Side chain swaps in a minibinder against UPF0234 protein MIM_c13080

The target was the bacterial UPF0234 protein MIM_c13080.

Target sequence: MPSFDVVSEAEMTEVRNAVDQANKEVSTRFDFKGSDARIEQKELELVIYADDDFKVAQVREVLLNKLAKRNVDLRFLEKGKEEKISGDKLKQFNTIRKGVTGDLAKKIVRIIKDSKLKVQASIQGDTVRVTGAKRDVLQEVIALLKKEVADAPLSFNNFRD

Starting binder sequence: QSLAERTIEALQEAPEALTRLGRQLMRMLKAGIGSEKAVREAFAMTIEAIVLTSERIQELEAQ

Modelled complex:
Amino acid sequence: MPSFDVVSEAEMTEVRNAVDQANKEVSTRFDFKGSDARIEQKELELVIYADDDFKVAQVREVLLNKLAKRNVDLRFLEKGKEEKISGDKLKQFNTIRKGVTGDLAKKIVRIIKDSKLKVQASIQGDTVRVTGAKRDVLQEVIALLKKEVADAPLSFNNFRD
Amino acid sequence: QSLAERTIEALQEAPEALTRLGRQLMRMLKAGIGSEKAVREAFAMTIEAIVLTSERIQELEAQ
Repeated sequence: MPSFDVVSEAEMTEVRNAVDQANKEVSTRFDFKGSDARIEQKELELVIYADDDFKVAQVREVLLNKLAKRNVDLRFLEKGKEEKISGDKLKQFNTIRKGVTGDLAKKIVRIIKDSKLKVQASIQGDTVRVTGAKRDVLQEVIALLKKEVADAPLSFNNFRD
Repeated sequence: QSLAERTIEALQEAPEALTRLGRQLMRMLKAGIGSEKAVREAFAMTIEAIVLTSERIQELEAQ
């Protein structure tokens, strides 16, 4: 029976490369000279360090520009908390979203169910599997999800017959 | 003293002044002071000026 998976994953090699490029620019730019401005990456967590909230915003803009140039969808980057650290410096947490989980998975299943298209959708860990008898109906589901889910970047793979 | 060295000396004051302006505009945006559109436009121009000035200093230092 035909099926495909709905997934949401950033290309992490491109994310790492964008972080490296952002750090190179921040390290050489005159307006950051003498500051502790940088981005530290641990897997999906990107932590921005800087001397104040303006400098944090500047570093984040550099990061967003590098991500965009490498075709990483900026919807993957979720801004989190800012916290004061020693020396009156700040850190800001940012997370690269991974997977079709939680509310996003439930939203996708609901959209497919409400469409009345002759398919079944099931949550499979961090993906949603869509199964149906007809391949052209599966293509209609893809078009529907691209139209109706604007707040998360979706990809479609694992096409099976 | 080369032209590049004199130019770097003149330009070194600009990034700090532009940074002070950027901080003020950011505070205005957070507080809702002034026309939001006008303040956002001024903020974007200030950021661009910081970047361009920093890039020019960096180019001159590499000569």

All the structures and binding outcomes described here were predicted by computation, and none was measured in a laboratory.

The first candidate introduced Pro15Val in the binder's first helix, and predicted binding became far tighter. Proline had rested against the target's Phe30, while valine reached both Phe30 and Asp31. The binder's Gln58 also gained a hydrogen bond to the backbone of target Phe30. Valine offers a branched, nonpolar surface and has the backbone amide hydrogen that proline lacks, so it may have suited both the aromatic ring and its own helix. This became the running best.

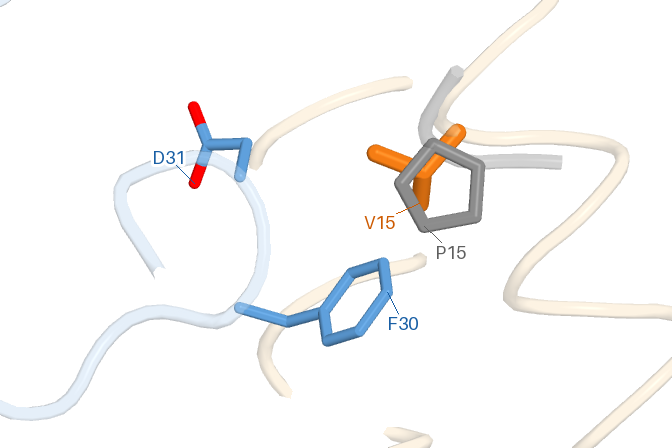
Pro15Val beside target Phe30 and Asp31, with the old side chain in gray, the new one in orange and target residues in blue. Here and below, any dashes link polar atoms that lie close in one sampled model; the discussion ignores those that don't recur across predictions.

With Ser54Tyr applied in the second helix, predicted binding was reduced. Serine had touched the target's Arg29 and hydrogen bonded to its Asp31. Tyrosine lay against target Glu25 and Arg29 and bonded to Thr28 instead. Contacts appeared around target Ala57 and Glu61, but the binder's Ile50 came away from target Asp31 and Phe54, and its Ile57 from target Phe30. The large ring probably disturbed its neighbors' fit.

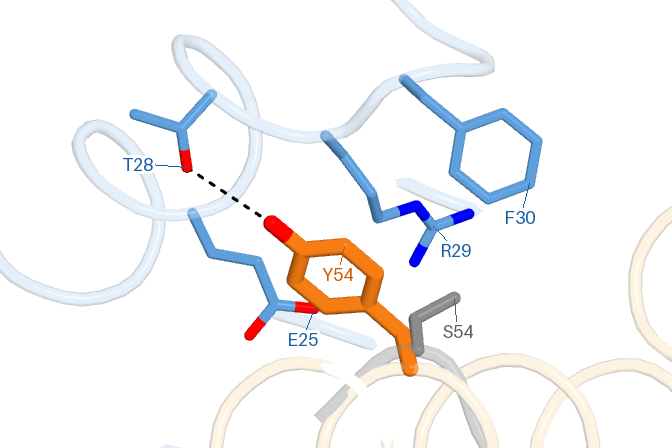
Ser54Tyr near target Glu25, Thr28, Arg29 and Phe30, with the old binder laid onto the new pose.

Ala4Arg and Val51Arg together made computed binding stronger. Binder position 4 had no lasting contact with the target in either form. At position 51, valine had only grazed the target's Arg29, whereas arginine lay against it, as long side chains can despite sharing a charge. The binder's Ile47 also shifted from target Gln58 to Glu61, and the hydrogen bond to the target's Phe30 backbone disappeared. Extra reach at 51 was a plausible explanation, though neither swap was tested alone. Both were carried forward.

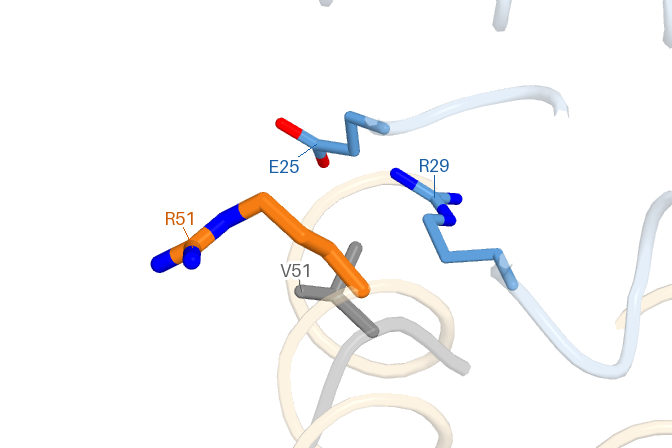
Val51Arg shown with target Glu25 and Arg29.

When Met26Phe and Ile47Met were made, binding was predicted to be compromised. In the first helix, Met26 had touched the target's Asp53, and phenylalanine extended that to Phe54 and Ala57. In the second, Met47 stayed on target Phe54 but traded Glu61 for Gln58. Meanwhile the binder's Thr19, Lys30 and Phe43 each lost packing in this area. The new side chains may have crowded an already occupied patch, and the pair was dropped.

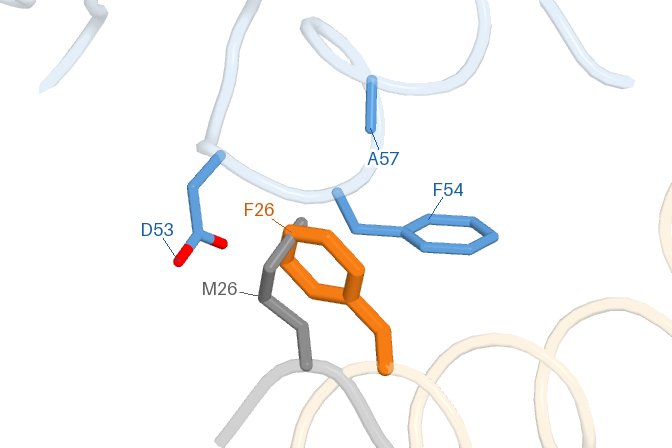
Met26Phe shown with target Asp53, Phe54 and Ala57.

The binder's Gln58Val variant, modelled in complex with the target, seemed to bind no differently. Glutamine had hydrogen bonded to the target's Thr28, while valine, whose side chain cannot, only brushed Thr28 and Phe30. The bond was apparently worth little, perhaps because water can satisfy the same groups. The running best kept its glutamine.

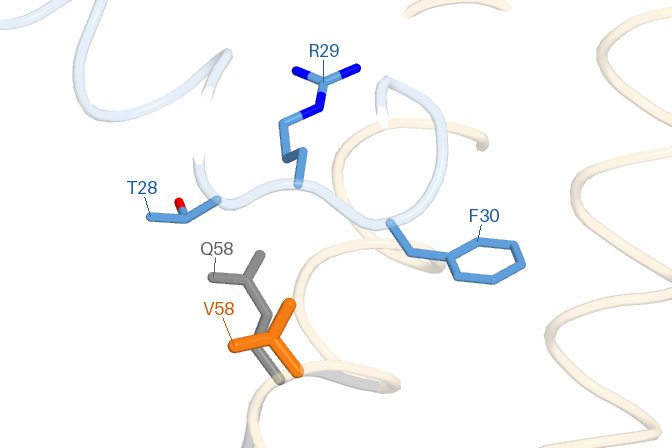
Gln58Val shown with target Thr28, Arg29 and Phe30.

The variant carrying Phe43Gly and Ile47Leu was a weaker predicted binder than the running best. Phe43 had covered the target's Phe54 and Ala57, and glycine made no lasting contact. Leu47 remained on target Phe54 but moved from Glu61 to Gln58. Glycine tends to destabilize a helix, and leucine branches differently from isoleucine, so either swap could have been responsible. Neither was kept.

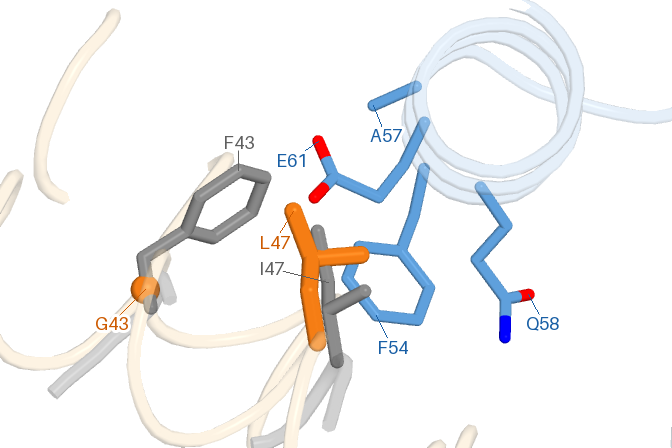
Ile47Leu and Phe43Gly shown with target Phe54, Ala57, Gln58 and Glu61.

Introducing Gln12Trp in the first helix gave looser predicted binding. Glutamine had leaned on the target's Phe30, and tryptophan spread over both Phe30 and Asp31. The binder's Val15, a helical turn away, lost its hold on those same residues. The bulky ring seemed to have displaced a well-fitted neighbor, a cost that new contacts from binder Ser54 and Gln58 did not repay.

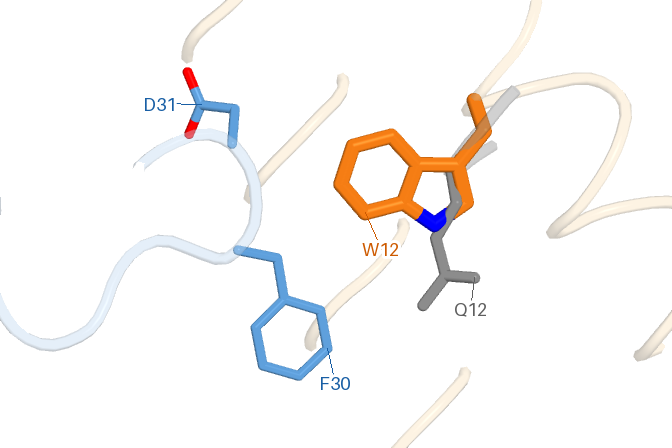
Gln12Trp shown with target Phe30 and Asp31.

With Phe43Ile and Arg51Lys applied, modelled binding was enhanced. Isoleucine only skimmed the target's Phe54, where phenylalanine had pressed on both Phe54 and Ala57, and lysine preserved arginine's contact with target Arg29. The binder's Ile47 added a contact with target Gln58, while its Glu55 came near the similarly charged target Glu25. These contacts did not clearly explain the gain, although a smaller residue at 43 may have let the second helix settle. The pair entered the running best.

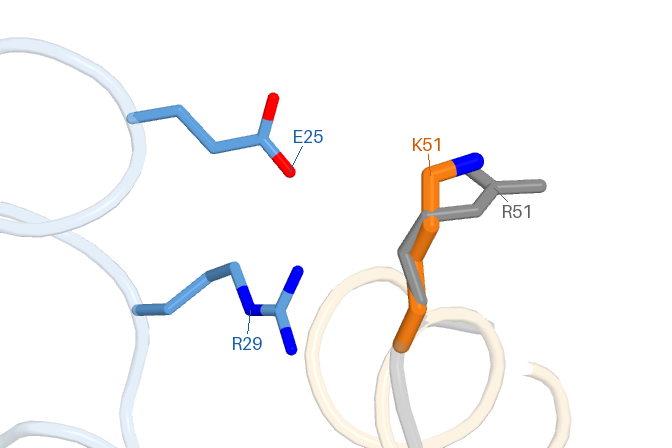
Arg51Lys shown with target Glu25 and Arg29.

Gln12Asn and Gly22Val made predicted binding far weaker. The binder took a different pose: position 12 left the target's Phe30 for Lys69, and position 22, previously just within reach of target Phe54, ended up on Leu74. Glycine lets a helix approach a surface closely, so there may have been no room for valine in the original arrangement. The asparagine could also have contributed, and both swaps were discarded.

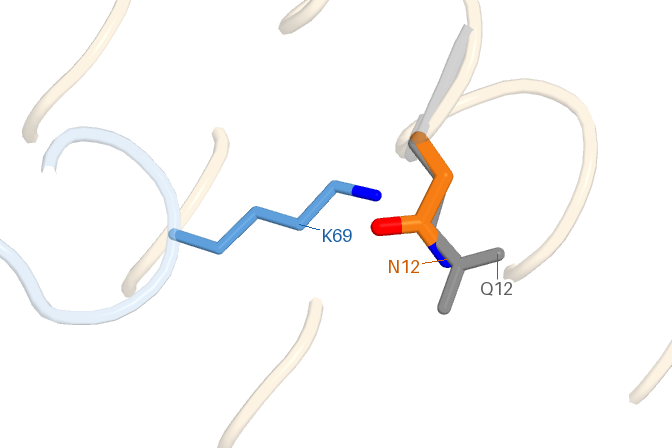
Gln12Asn near target Lys69, with the old binder laid onto the new pose.

When Gln12Lys was made, binding was expected to be essentially untouched. Lysine rested on the target's Phe30 as glutamine had, and the other contacts held. Both side chains have a flexible hydrocarbon stem that can lie along an aromatic ring, which probably mattered more than the charge at the tip. The running best stayed as it was.

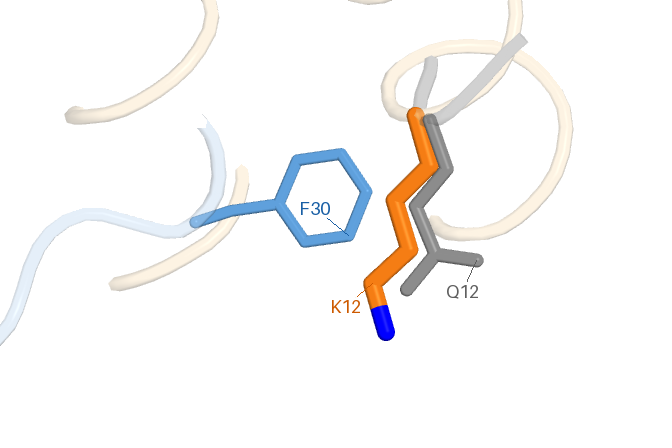
Gln12Lys shown with target Phe30.

Modelled against the target, the candidate with Lys30His and Ser54Arg appeared to be a weaker binder. Histidine replaced lysine's packing and salt bridge at target Asp53 with a hydrogen bond. Where serine had hydrogen bonded to target Asp31, arginine formed salt bridges with Asp31 and Glu25, but also put its positive charge beside the target's Arg29. Binder Arg23, Ile50 and Lys51 all lost some packing. The new charge pairs apparently could not offset these costs, and neither swap was retained.

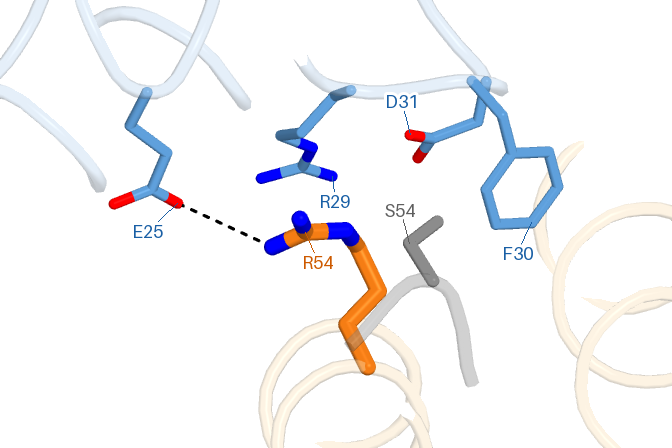
Ser54Arg shown with target Glu25, Arg29, Phe30 and Asp31.

The Glu16Asp and Ile50Val variant was about level with the running best in predicted binding. Either acid at binder position 16 only grazed the target's Phe30. The shorter Val50 kept target Asp31 but no longer reached Phe54, a ring that also lost binder Arg23 and gained binder Thr46 as a neighbor. That exchange may have roughly balanced out. The swaps were not adopted.

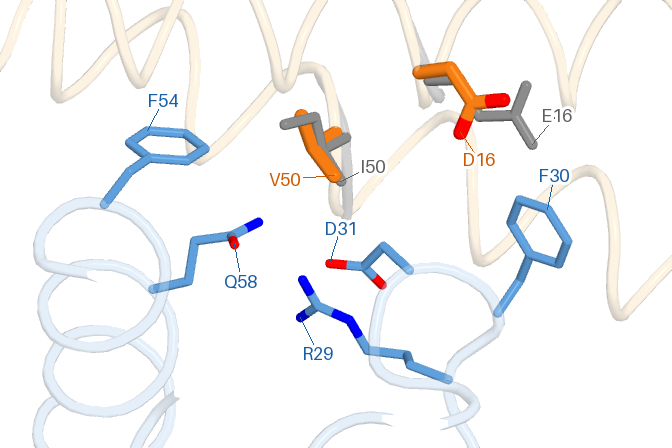
Ile50Val and Glu16Asp shown with target Arg29, Phe30, Asp31, Phe54 and Gln58.

Introducing Arg23Lys and Gln58Glu into the binder left computed binding steady. Lysine maintained the salt bridge to target Asp52 but gave up arginine's contact with Phe54. Glutamate settled against target Arg29, where glutamine had only brushed Thr28 and Arg29. A positive charge seemed sufficient at position 23, though a small loss there could have been masked by a gain at 58. The running best was unchanged.

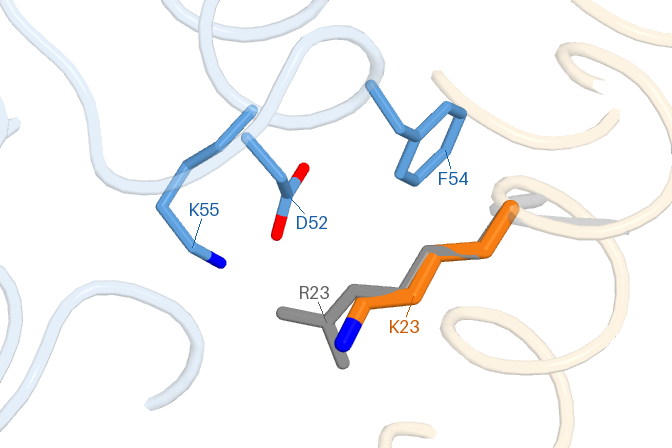
Arg23Lys shown with target Asp52, Phe54 and Lys55.

With Thr46Trp and Ile47Phe applied, predicted binding was greatly reduced. Ile47 had nestled among the target's Phe54, Ala57, Gln58 and Glu61, with Thr46 scarcely reaching Phe54. Now tryptophan took over target Phe54 and Gln58, and phenylalanine lay on Glu61 and Val62. In the binder's first helix, Thr19 lost target Phe54, while Met26 and Lys30 lost their packing against target Asp53. Adjacent large rings on one helix probably propped the other away from the surface.

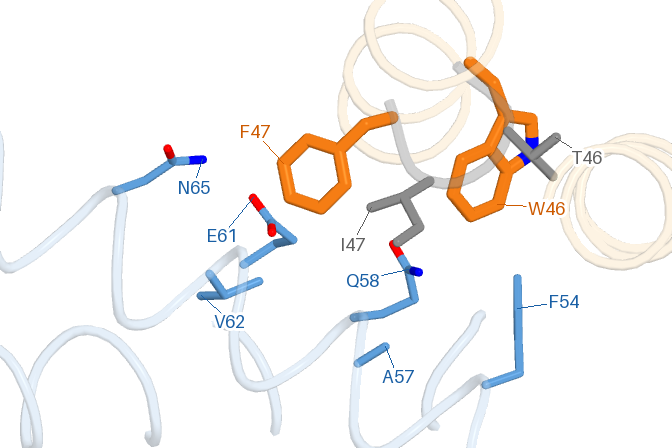
Ile47Phe and Thr46Trp shown with target Phe54, Ala57, Gln58, Glu61, Val62 and Asn65.

Gln12His and Met26His made modelled binding weaker. Each histidine kept its predecessor's partners, target Phe30 for position 12 and target Asp53 and Phe54 for position 26. However, binder Val15 lost target Asp31, binder Lys30 lost its packing on target Asp53, and binder Arg23 approached the positive target Lys55. Rigid, polar rings may have fitted less comfortably than flexible chains, though their separate effects were unknown. Both were set aside.

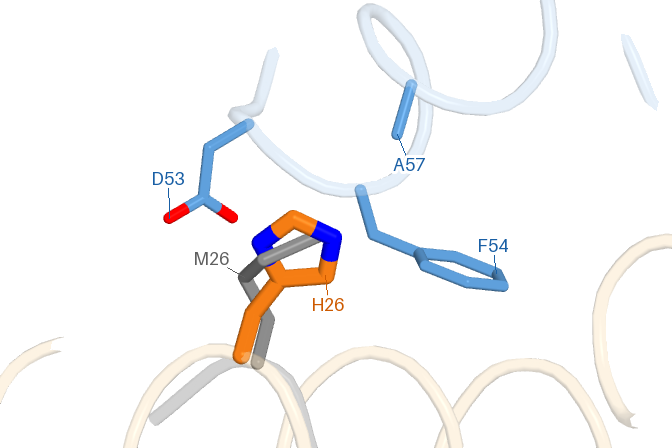
Met26His shown with target Asp53, Phe54 and Ala57.

When Gln12Arg was made, binding was predicted to stay about the same. Arginine lay on the target's Phe30, as glutamine and lysine had, with no change in the surrounding contacts. This supported the idea that a long, flexible side chain suited the position and that a positive charge added little. Gln12 remained in the running best.

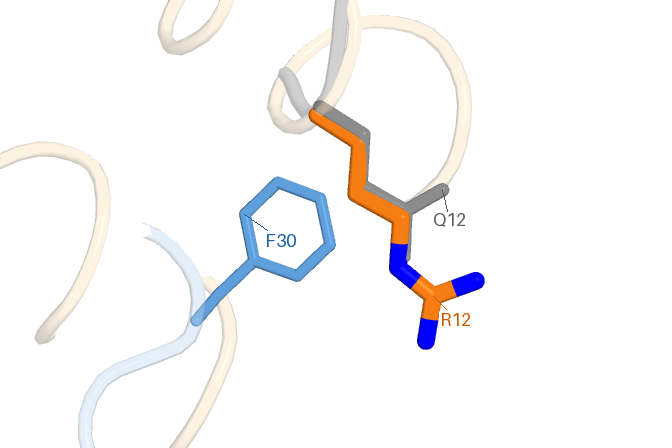
Gln12Arg shown with target Phe30.

The binder with Ser54Ala and Gln58Arg, modelled in the complex, seemed no different in binding and was not taken forward. Alanine gave up serine's hydrogen bond to the target's Asp31 and touched Arg29 instead. Arginine lost even glutamine's faint contact with target Thr28 and Arg29. Set beside the tyrosine and arginine candidates at binder position 54, this suggested that small size mattered more there than the hydrogen bond.

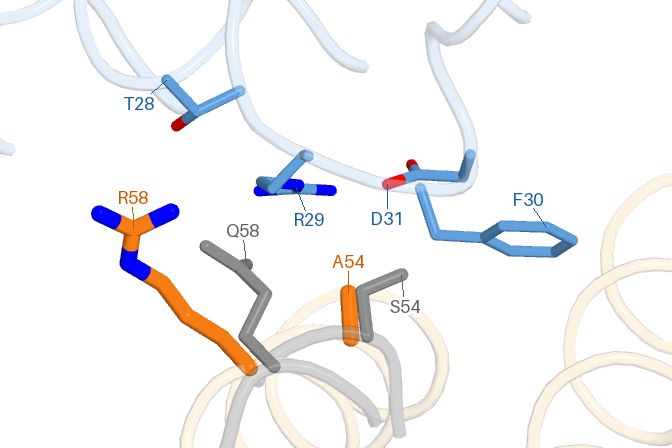
Ser54Ala and Gln58Arg shown with target Thr28, Arg29, Phe30 and Asp31.

The Gly22Trp and Ile50Gln variant was a far weaker predicted binder than the running best. Where glycine had hardly met the target's Phe54, tryptophan spread over Phe54, Ala57, Gln58 and Glu61. Position 50 left target Asp31 and Phe54 to lie against Arg29 and hydrogen bond with it. The pose shifted, breaking the salt bridge from binder Arg23 to target Asp52 and moving binder Met26 from target Asp53 and Phe54 to Glu61. Despite a new salt bridge from binder Glu48 to target Lys69, bulk at 22, polarity at 50 or both had probably spoiled the fit.

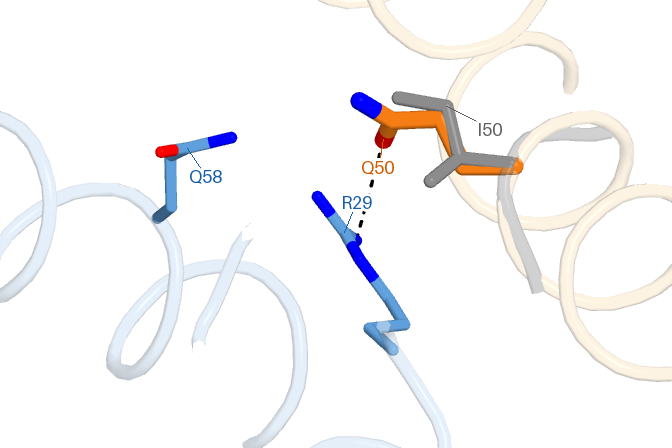
Ile50Gln near target Arg29 and Gln58, with the old binder laid onto the new pose.

Introducing Lys51Arg and Gln58Ala into the binder gave steady predicted binding, so the running best stood. Arginine lay against the target's Arg29 just as lysine had, and alanine dropped glutamine's light touch on Thr28 and Arg29. Binder Glu55 was also no longer close to target Glu25, with no evident benefit. Lysine and arginine looked interchangeable at 51, which hinted, without proving it, that Phe43Ile had contributed to the earlier paired gain.

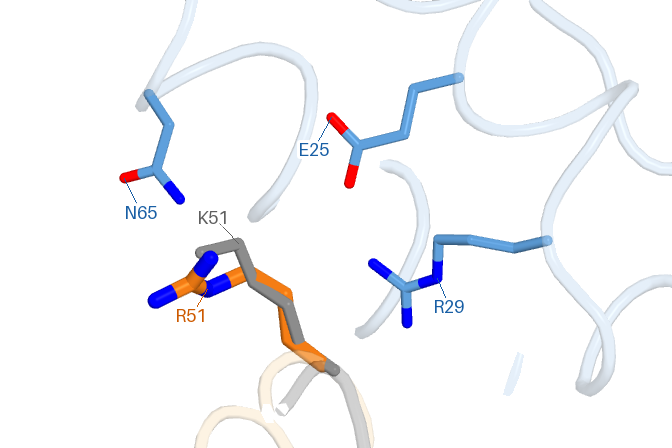
Lys51Arg shown with target Glu25, Arg29 and Asn65.

The best design overall was the eighth candidate, which differed from the start by Ala4Arg, Pro15Val, Phe43Ile and Val51Lys. It ranked far above the start in predicted binding, and its interface was modelled with confidence.

Final binder sequence: QSLRERTIEALQEAVEALTRLGRQLMRMLKAGIGSEKAVREAIAMTIEAIKLTSERIQELEAQ

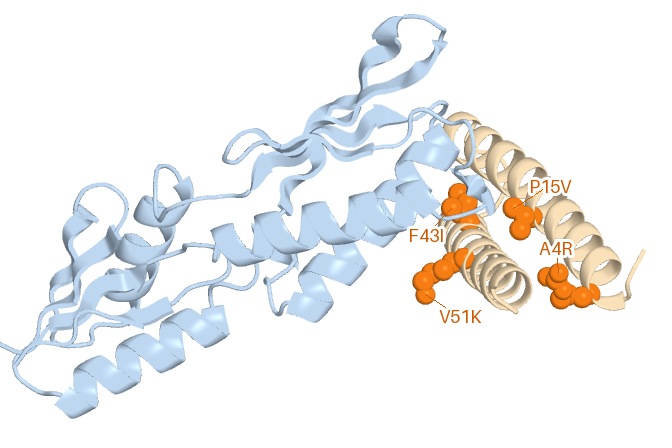
The whole final complex, with the target in pale blue, the binder in pale orange and the side chains that differ from the start as orange spheres.

Taken together, the predictions favored a binder that fitted medium-sized, mostly nonpolar side chains around the target's Phe30 and Phe54. Binder Gln12, Val15 and Ile57 covered target Phe30, and valine in place of proline at 15 was the only swap shown to help on its own. Binder Thr19, Met26, Ile47 and Ile50 surrounded target Phe54, with isoleucine at 43 on the fringe and valine tolerated at 50. Positive side chains at binder positions 23 and 30 paired with target Asp52 and Asp53, and a long lysine or arginine at 51 reached target Arg29.

Elsewhere on the binder, the predictions favored a long, flexible residue at 12, glycine at 22 and a small residue at 54, while position 58 accepted varied chemistry. They mainly disfavored added bulk. Every candidate that put a ring at 12, 22, 26, 46, 47 or 54 fared worse, as did those with valine at 22, histidine at 30, glycine at 43 or glutamine at 50, although most of these swaps came in pairs and could not be judged separately. Larger side chains often made new contacts at their neighbors' expense, and the models preferred designs in which both helices stayed seated around the target's Phe30 and Phe54.